# Interface mutations in a minibinder against mouse lymphocyte antigen 6I

The binder covers a surface of β-strands and adjoining loops on the UPAR/Ly6 domain of mouse lymphocyte antigen 6I, where aromatic rings and prolines lie among polar side chains. The starting design, an 84-residue minibinder, meets it with helix 2, helix 4 and an N-terminal loop.

Target sequence: LECYQCYGVPFETSCPSFTCPYPDGFCVAQEEEFIANSQRKKVKSRSCHPFCPDEIEKKFILDPNTKMNISCCQEDLCN

Starting binder sequence: QPYHYPNLNISVDELADIVIELLRQEELFYASNWHTAYLKKIQNDKTKKEKLRKLLEAFYKREKKKMSKKTKRVVRAFIQALKQ

Backbone model:
Amino acid sequence: LECYQCYGVPFETSCPSFTCPYPDGFCVAQEEEFIANSQRKKVKSRSCHPFCPDEIEKKFILDPNTKMNISCCQEDLCN
Amino acid sequence: QPYHYPNLNISVDELADIVIELLRQEELFYASNWHTAYLKKIQNDKTKKEKLRKLLEAFYKREKKKMSKKTKRVVRAFIQALKQ
């Protein structure tokens, strides 16, 4: 399984790919919007995990200035 | 957000401490972010992969009775990925 990998980069940034080291792993895409220095910032992250994060694992951000979306897929470079 | 963006300029021992603490807290997504990012960095370093694997195996043997089913599966996946 091939996935993209990058952490907290601008949405326009091309992320390199790598081979997911987990059998039956998931490519994961994460998007975050937050406010820093009175400006709205939007960043993305890509990786792979041996599991798909569920809604409970998405609960860690309850800051009203932060929005987060996480999605999973299991096809090459699908994140 | 100290756990969202892995800092990979650290030793194997420091990485293991971070991942183990996150696993103890059931922060599986963040633990996996750190483990996956670091594994890519050391993918061609057999000595570091073996050291990290042994640290995670010792943690698993020591604390598996305290782990949830999901945490056990994740820890076993981390260990298995280091044998490749």
């Amino acid at each position: 399984l091939e996935c993209y990998q990058c952490y907290g980069v601008p949405f326009e940034t091309s992320c390199p790919s790598f081979t997911c080291p987990y059998p039956d792993g998931f490519c994961v895409a994460q998007e975050e919007e937050f406010i820093a220095n009175s400006q709205r910032k939007k960043v993305k992250s890509r990786s792979c995990h041996p599991f798909c994060p569920d809604e409970i694992e998405k609960k860690f951000i309850l800051d009203p200035n932060t929005k987060m979306n996480i999605s999973c897929c299991q096809e090459d470079l699908c994140n | 957000q100290p756990y969202h963006y892995p800092n990979l300029n650290i030793s194997v021992d420091e990485l293991a401490d971070i991942v183990i603490e996150l696993l103890r807290q059931e922060e599986l997504f963040y633990a996996s972010n750190w483990h996956t990012a670091y594994l890519k960095k050391i993918q061609n370093d057999k000595t570091k992969k073996e050291k990290l694997r042994k640290l995670l195996e010792a943690f698993y043997k020591r604390e598996k009775k305290k782990m949830s089913k999901k945490t056990k599966r994740v820890v076993r996946a981390f260990i298995q990925a280091l044998k490749q």

All structures, and all gains, losses and neutral effects described here, are computed rather than measured. Each candidate mutates the current lead, initially the starting binder, and is compared with it.

## Helix 2 and the N-terminal loop

Candidate 1 carries S32→T + K40→Q + K65→S. In helix 2, S32 hydrogen-bonds to target H49 and lies against H49 and F51, while K40 hydrogen-bonds to target Q5 and touches Q5 and F18. K65, in helix 3, has no stable contact with the target.

Predicted binding is stronger, and this candidate becomes the current lead. T32 rests on target H49 and Q40 on target Q5 and F18, both without the hydrogen bonds, and S65 stays free. Target F51 now meets binder R73 instead of positions 28 and 32. Threonine's extra methyl group may improve the fit, but no single mutation can be credited.

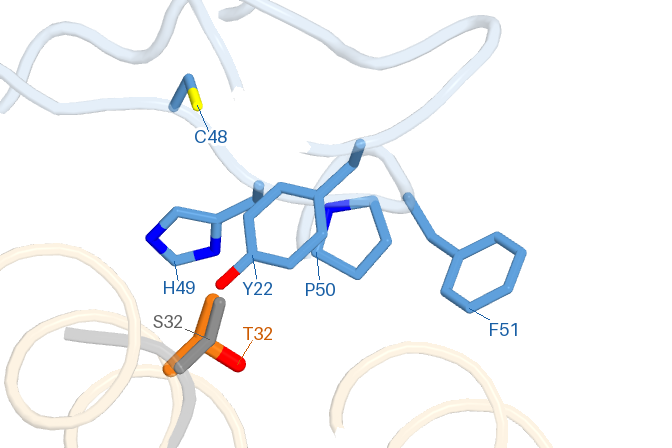
S32→T near target Y22, C48, H49, P50 and F51, with the old side chain in gray, the new one in orange and target residues in blue. Throughout, dashed lines are the polar contacts of just the one model drawn; a bond that most other predictions lack is treated as absent in the text.

Candidate 2 introduces P6→D in the N-terminal loop, where the proline leans on target Y7. The modelled interaction gets weaker. D6 finds no lasting partner, and neighboring Y5 loses both its contact with target G8 and its hydrogen bond to target E32, although binder Y3 reaches target Y7 and Q30. Proline probably shapes the loop and offers the tyrosine a nonpolar face that aspartate lacks.

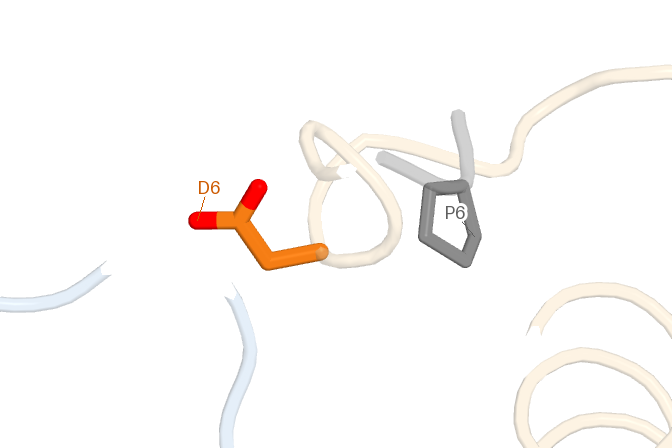
P6→D, with the old binder superposed on the new pose and no target residue near enough to draw.

Candidate 3 combines Y3→F + H4→G + Q40→K. In the loop, Y3 has no regular contact and H4 only grazes target E32; Q40 lies against target Q5 and F18. Predicted binding is essentially unchanged, so the current lead stays. F3 and G4 do not engage the target, and K40 keeps only target F18. The replaced loop side chains apparently contribute little, and lysine's methylene groups may stand in for those of glutamine.

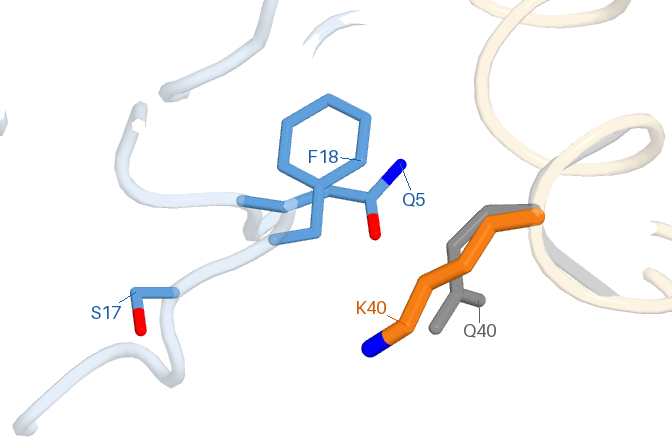
Q40→K beside target Q5, S17 and F18.

## Helix 2 opposite target H49

Candidate 4 makes the single mutation T32→L, replacing the threonine that rests on target H49. It is strongly disfavored by the calculation. L32 touches target H49 and P50, but binder Y5, H35 and Q40 lose their packing against target Y7, Y22 and Q5, respectively. The larger side chain plausibly shifts helix 2 at the expense of contacts elsewhere.

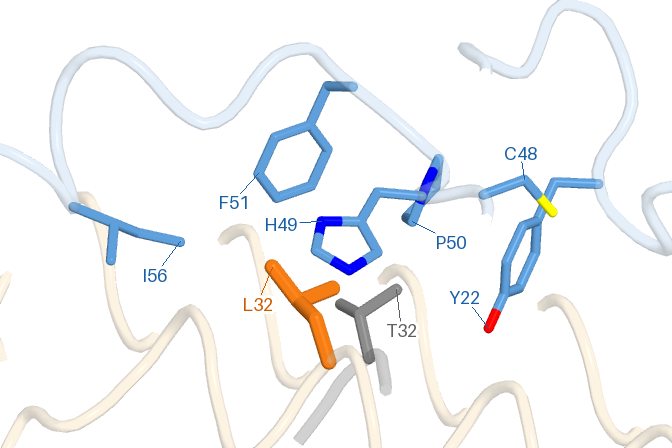
T32→L among target Y22, C48, H49, P50, F51 and I56.

Candidate 5, T32→H, puts a polar ring at the same contact with target H49. Predicted binding is reduced. H32 also spans target H49 and P50, and binder Q40 again parts from target Q5. That a polar and a nonpolar replacement both fall short suggests a limit on size.

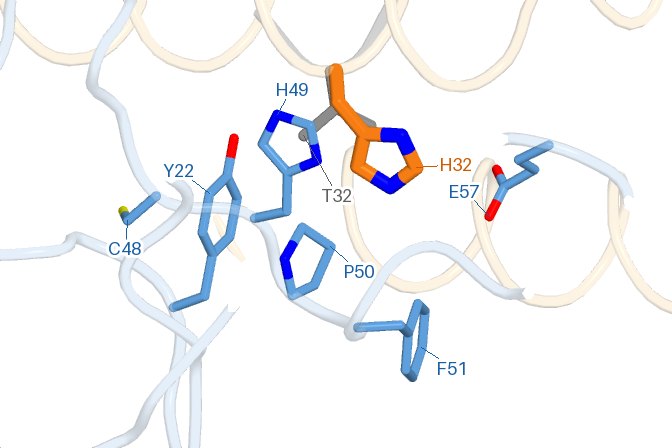
T32→H with target Y22, C48, H49, P50, F51 and E57.

Candidate 6 carries Q1→Y + T32→L, changing a terminal residue with no persistent contact along with the threonine on target H49. It underperforms in silico by a wide margin. Y1 remains unengaged, while L32 meets target H49 and P50. Binder H35 and Q40 lose packing as in candidate 4, and the salt bridge from binder K70 to target D54 disappears. Leucine is the likely cause, given its effect alone.

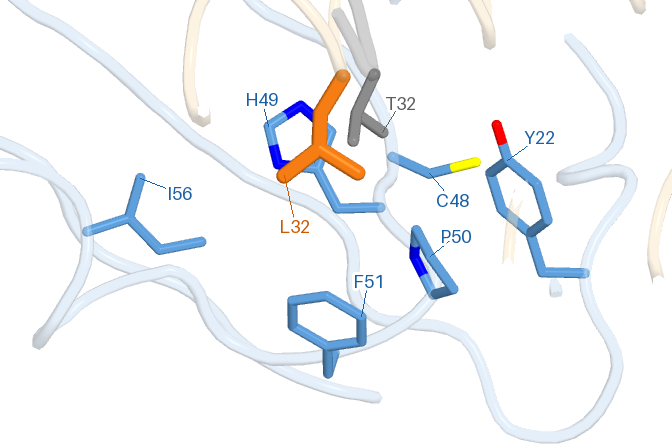
T32→L in candidate 6, near target Y22, C48, H49, P50, F51 and I56.

Candidate 7 pairs T32→R + R73→I, altering the contact with target H49 and a helix 4 contact with target F51. Predicted binding is weaker. R32 hydrogen-bonds to target H49, touches H49 and P50, and forms a salt bridge with target E57, while I73 retains target F51. Binder Q40 once more loses target Q5. The new polar bonds may not repay the cost of bulk at position 32, although the isoleucine could also contribute.

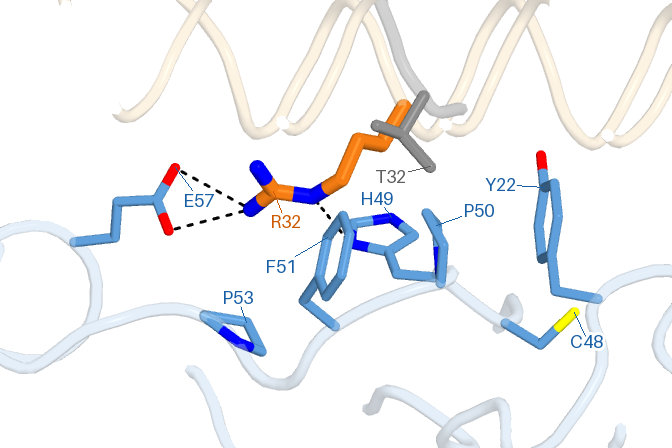
T32→R surrounded by target Y22, C48, H49, P50, F51, P53 and E57.

## The target loop at P21 and Y22

Candidate 8 introduces L39→Y in helix 2, where leucine sits against target P21. The calculation shows no clear preference, and the current lead is kept. Y39 covers the same proline, while binder Y30 gains a hydrogen bond to target Q30 and binder Q40 loses target Q5. The proline ring seems to accept either an aliphatic or an aromatic partner.

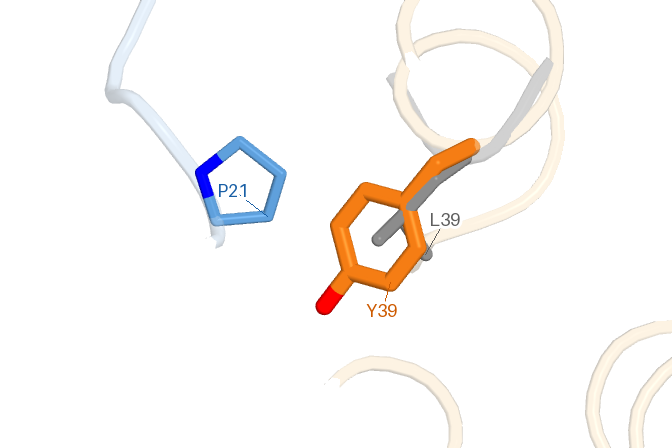
L39→Y next to target P21.

Candidate 9 combines H4→W + A81→F + Q84→S. A81, in helix 4, contacts target Y22, whereas loop residues H4 and Q84 merely brush target E32 and P21, respectively. The modelled interaction gets weaker. W4 reaches target L62, F81 meets target Y22 and P23, and S84 has no stable partner. Binder A77 loses target P50, which suggests that phenylalanine props helix 4 away from the surface, though the mutations are not tested separately.

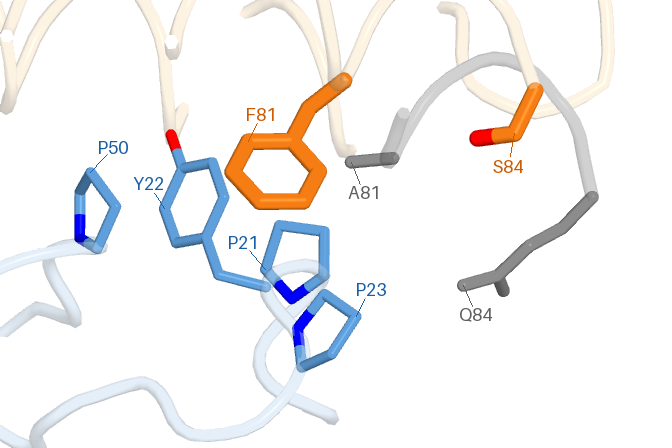
A81→F + Q84→S with target P21, Y22, P23 and P50.

Candidate 10 carries I10→L + H35→F. Loop residue I10 has no sustained contact, while H35, in helix 2, lies against target Y22 and hydrogen-bonds to it. Predicted binding is slightly improved, making this the current lead. L10 stays off the target, and F35 keeps the ring contact without the hydrogen bond; binder T36 loses its packing against target Y22. A phenyl ring may suit the tyrosine better, but an indirect effect of L10 cannot be excluded.

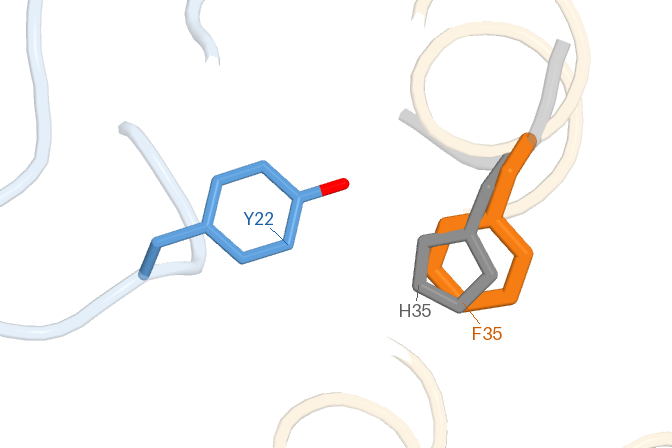
H35→F beside target Y22.

## The target strands around Q5, Y7 and F18

Candidate 11 combines H4→G + L23→Q + Q40→K. H4 skims target E32, L23 in helix 1 has no regular contact, and Q40 touches target Q5 and F18. Predicted binding stays about level, and the mutations are not carried forward. G4 and Q23 are unengaged, while K40 preserves both of glutamine's contacts, which probably explains the similar result.

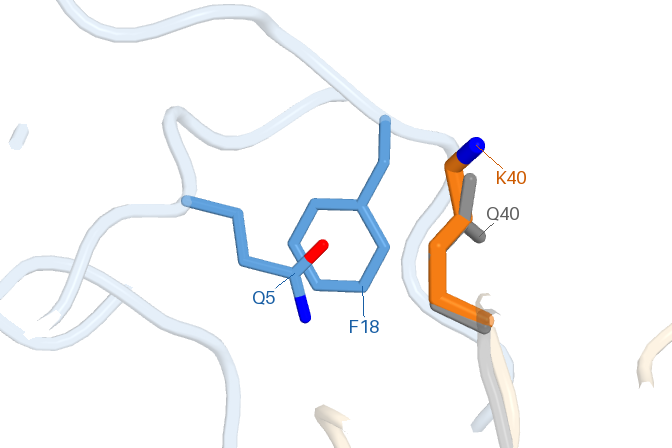
Q40→K with target Q5 and F18.

Candidate 12 makes Q40→T alone, shortening the side chain that lies across target Q5 and F18. It slightly outperforms the current lead in silico and takes its place. T40 gives up target F18 but stays against target Q5 and adds a hydrogen bond to it. A hydroxyl group on a short, less flexible side chain may form this bond at little cost.

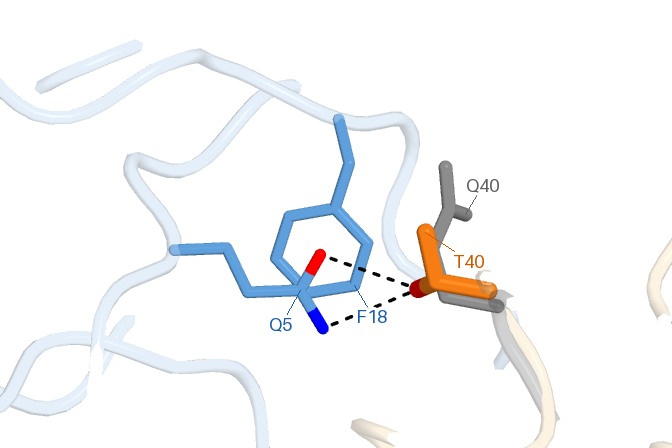
Q40→T near target Q5 and F18.

Candidate 13 introduces N33→W in helix 2, where asparagine contacts target Y7 and hydrogen-bonds to target H49. The mutation is disfavored by the calculation. W33 spreads over target Y7, Q30, S45, R46, S47 and H49 and hydrogen-bonds to Q30 instead of H49. Meanwhile, binder Y5 loses its hydrogen bond to target E32, and binder K70 replaces R73 on target F51. Broad coverage of this largely polar patch apparently does not compensate for the interactions it displaces.

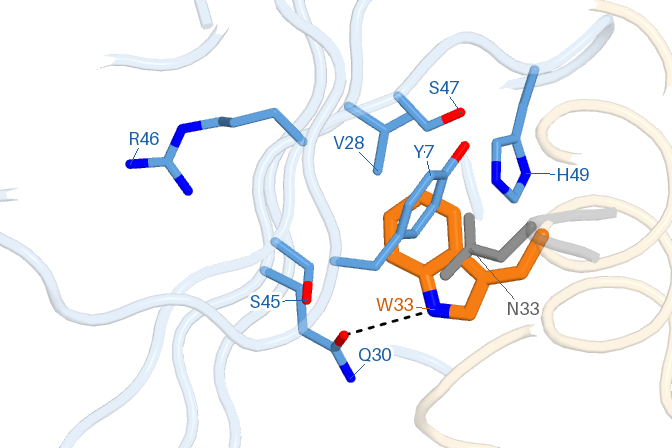
N33→W among target Y7, V28, Q30, S45, R46, S47 and H49.

Candidate 14 carries E27→Q + T40→K + F78→Y. Loop residue E27 has no lasting contact, T40 touches and hydrogen-bonds to target Q5, and F78 in helix 4 rests on target Y22. Predicted binding is effectively unchanged, so the current lead stands. Q27 meets target F60, K40 hydrogen-bonds to target Q5 and touches target F18, and Y78 makes only marginal contact with target Y22. Keeping the hydrogen bond may let lysine substitute for threonine, or small gains and losses may cancel.

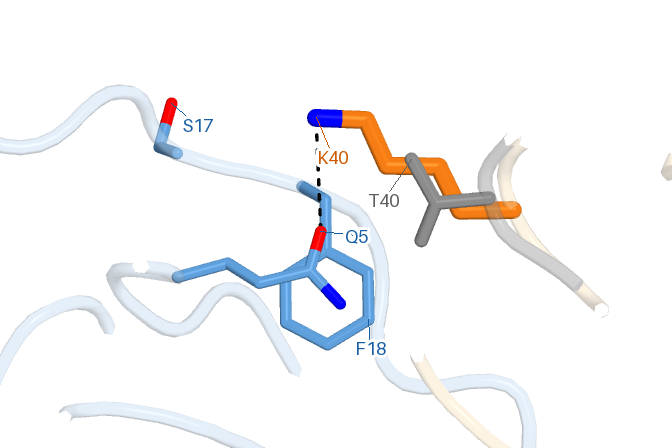
T40→K beside target Q5, S17 and F18.

## The complete interface

Candidate 12 is the best design overall, carrying I10→L + S32→T + H35→F + K40→T + K65→S relative to the start. Its predicted binding is much stronger than that of the starting design, and its interface is modelled with confidence.

Final binder sequence: QPYHYPNLNLSVDELADIVIELLRQEELFYATNWFTAYLTKIQNDKTKKEKLRKLLEAFYKREKSKMSKKTKRVVRAFIQALKQ

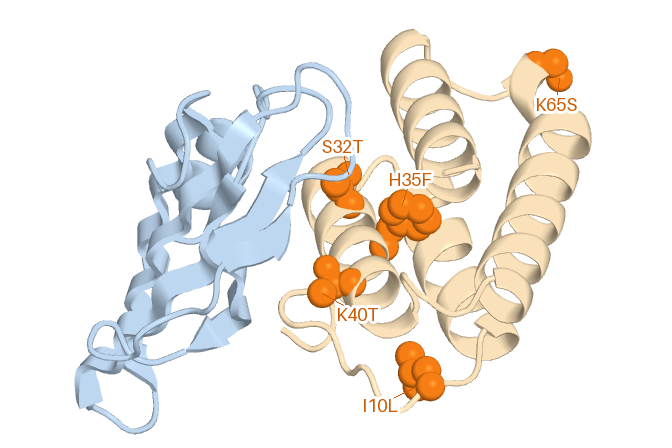
The final complex, with the target in pale blue, the binder in pale orange and side chains that differ from the start as orange spheres.

The predictions favor an interface built on helix 2. Binder F29 lies against target Q30, H49, P53 and I70, and binder T36 hydrogen-bonds to target Y22 and the backbone of C48. From helix 4, R73 and V74 cover target F51, A77 meets target P50, and K70 pairs with target D54. Of these positions only 73 is varied, so their importance is inferred from the structure.

Among the side chains compared, the calculations prefer a compact threonine at binder position 32, a hydrogen-bonding asparagine at 33, and proline at 6 against target Y7. They lean slightly toward a hydrogen-bond partner for target Q5 at position 40 and, less certainly, phenylalanine at 35, while 39 accepts leucine or tyrosine. They disfavor aspartate at 6, bulk at 32, tryptophan at 33 and possibly a large ring at 81, even where the larger side chain touches more of the target.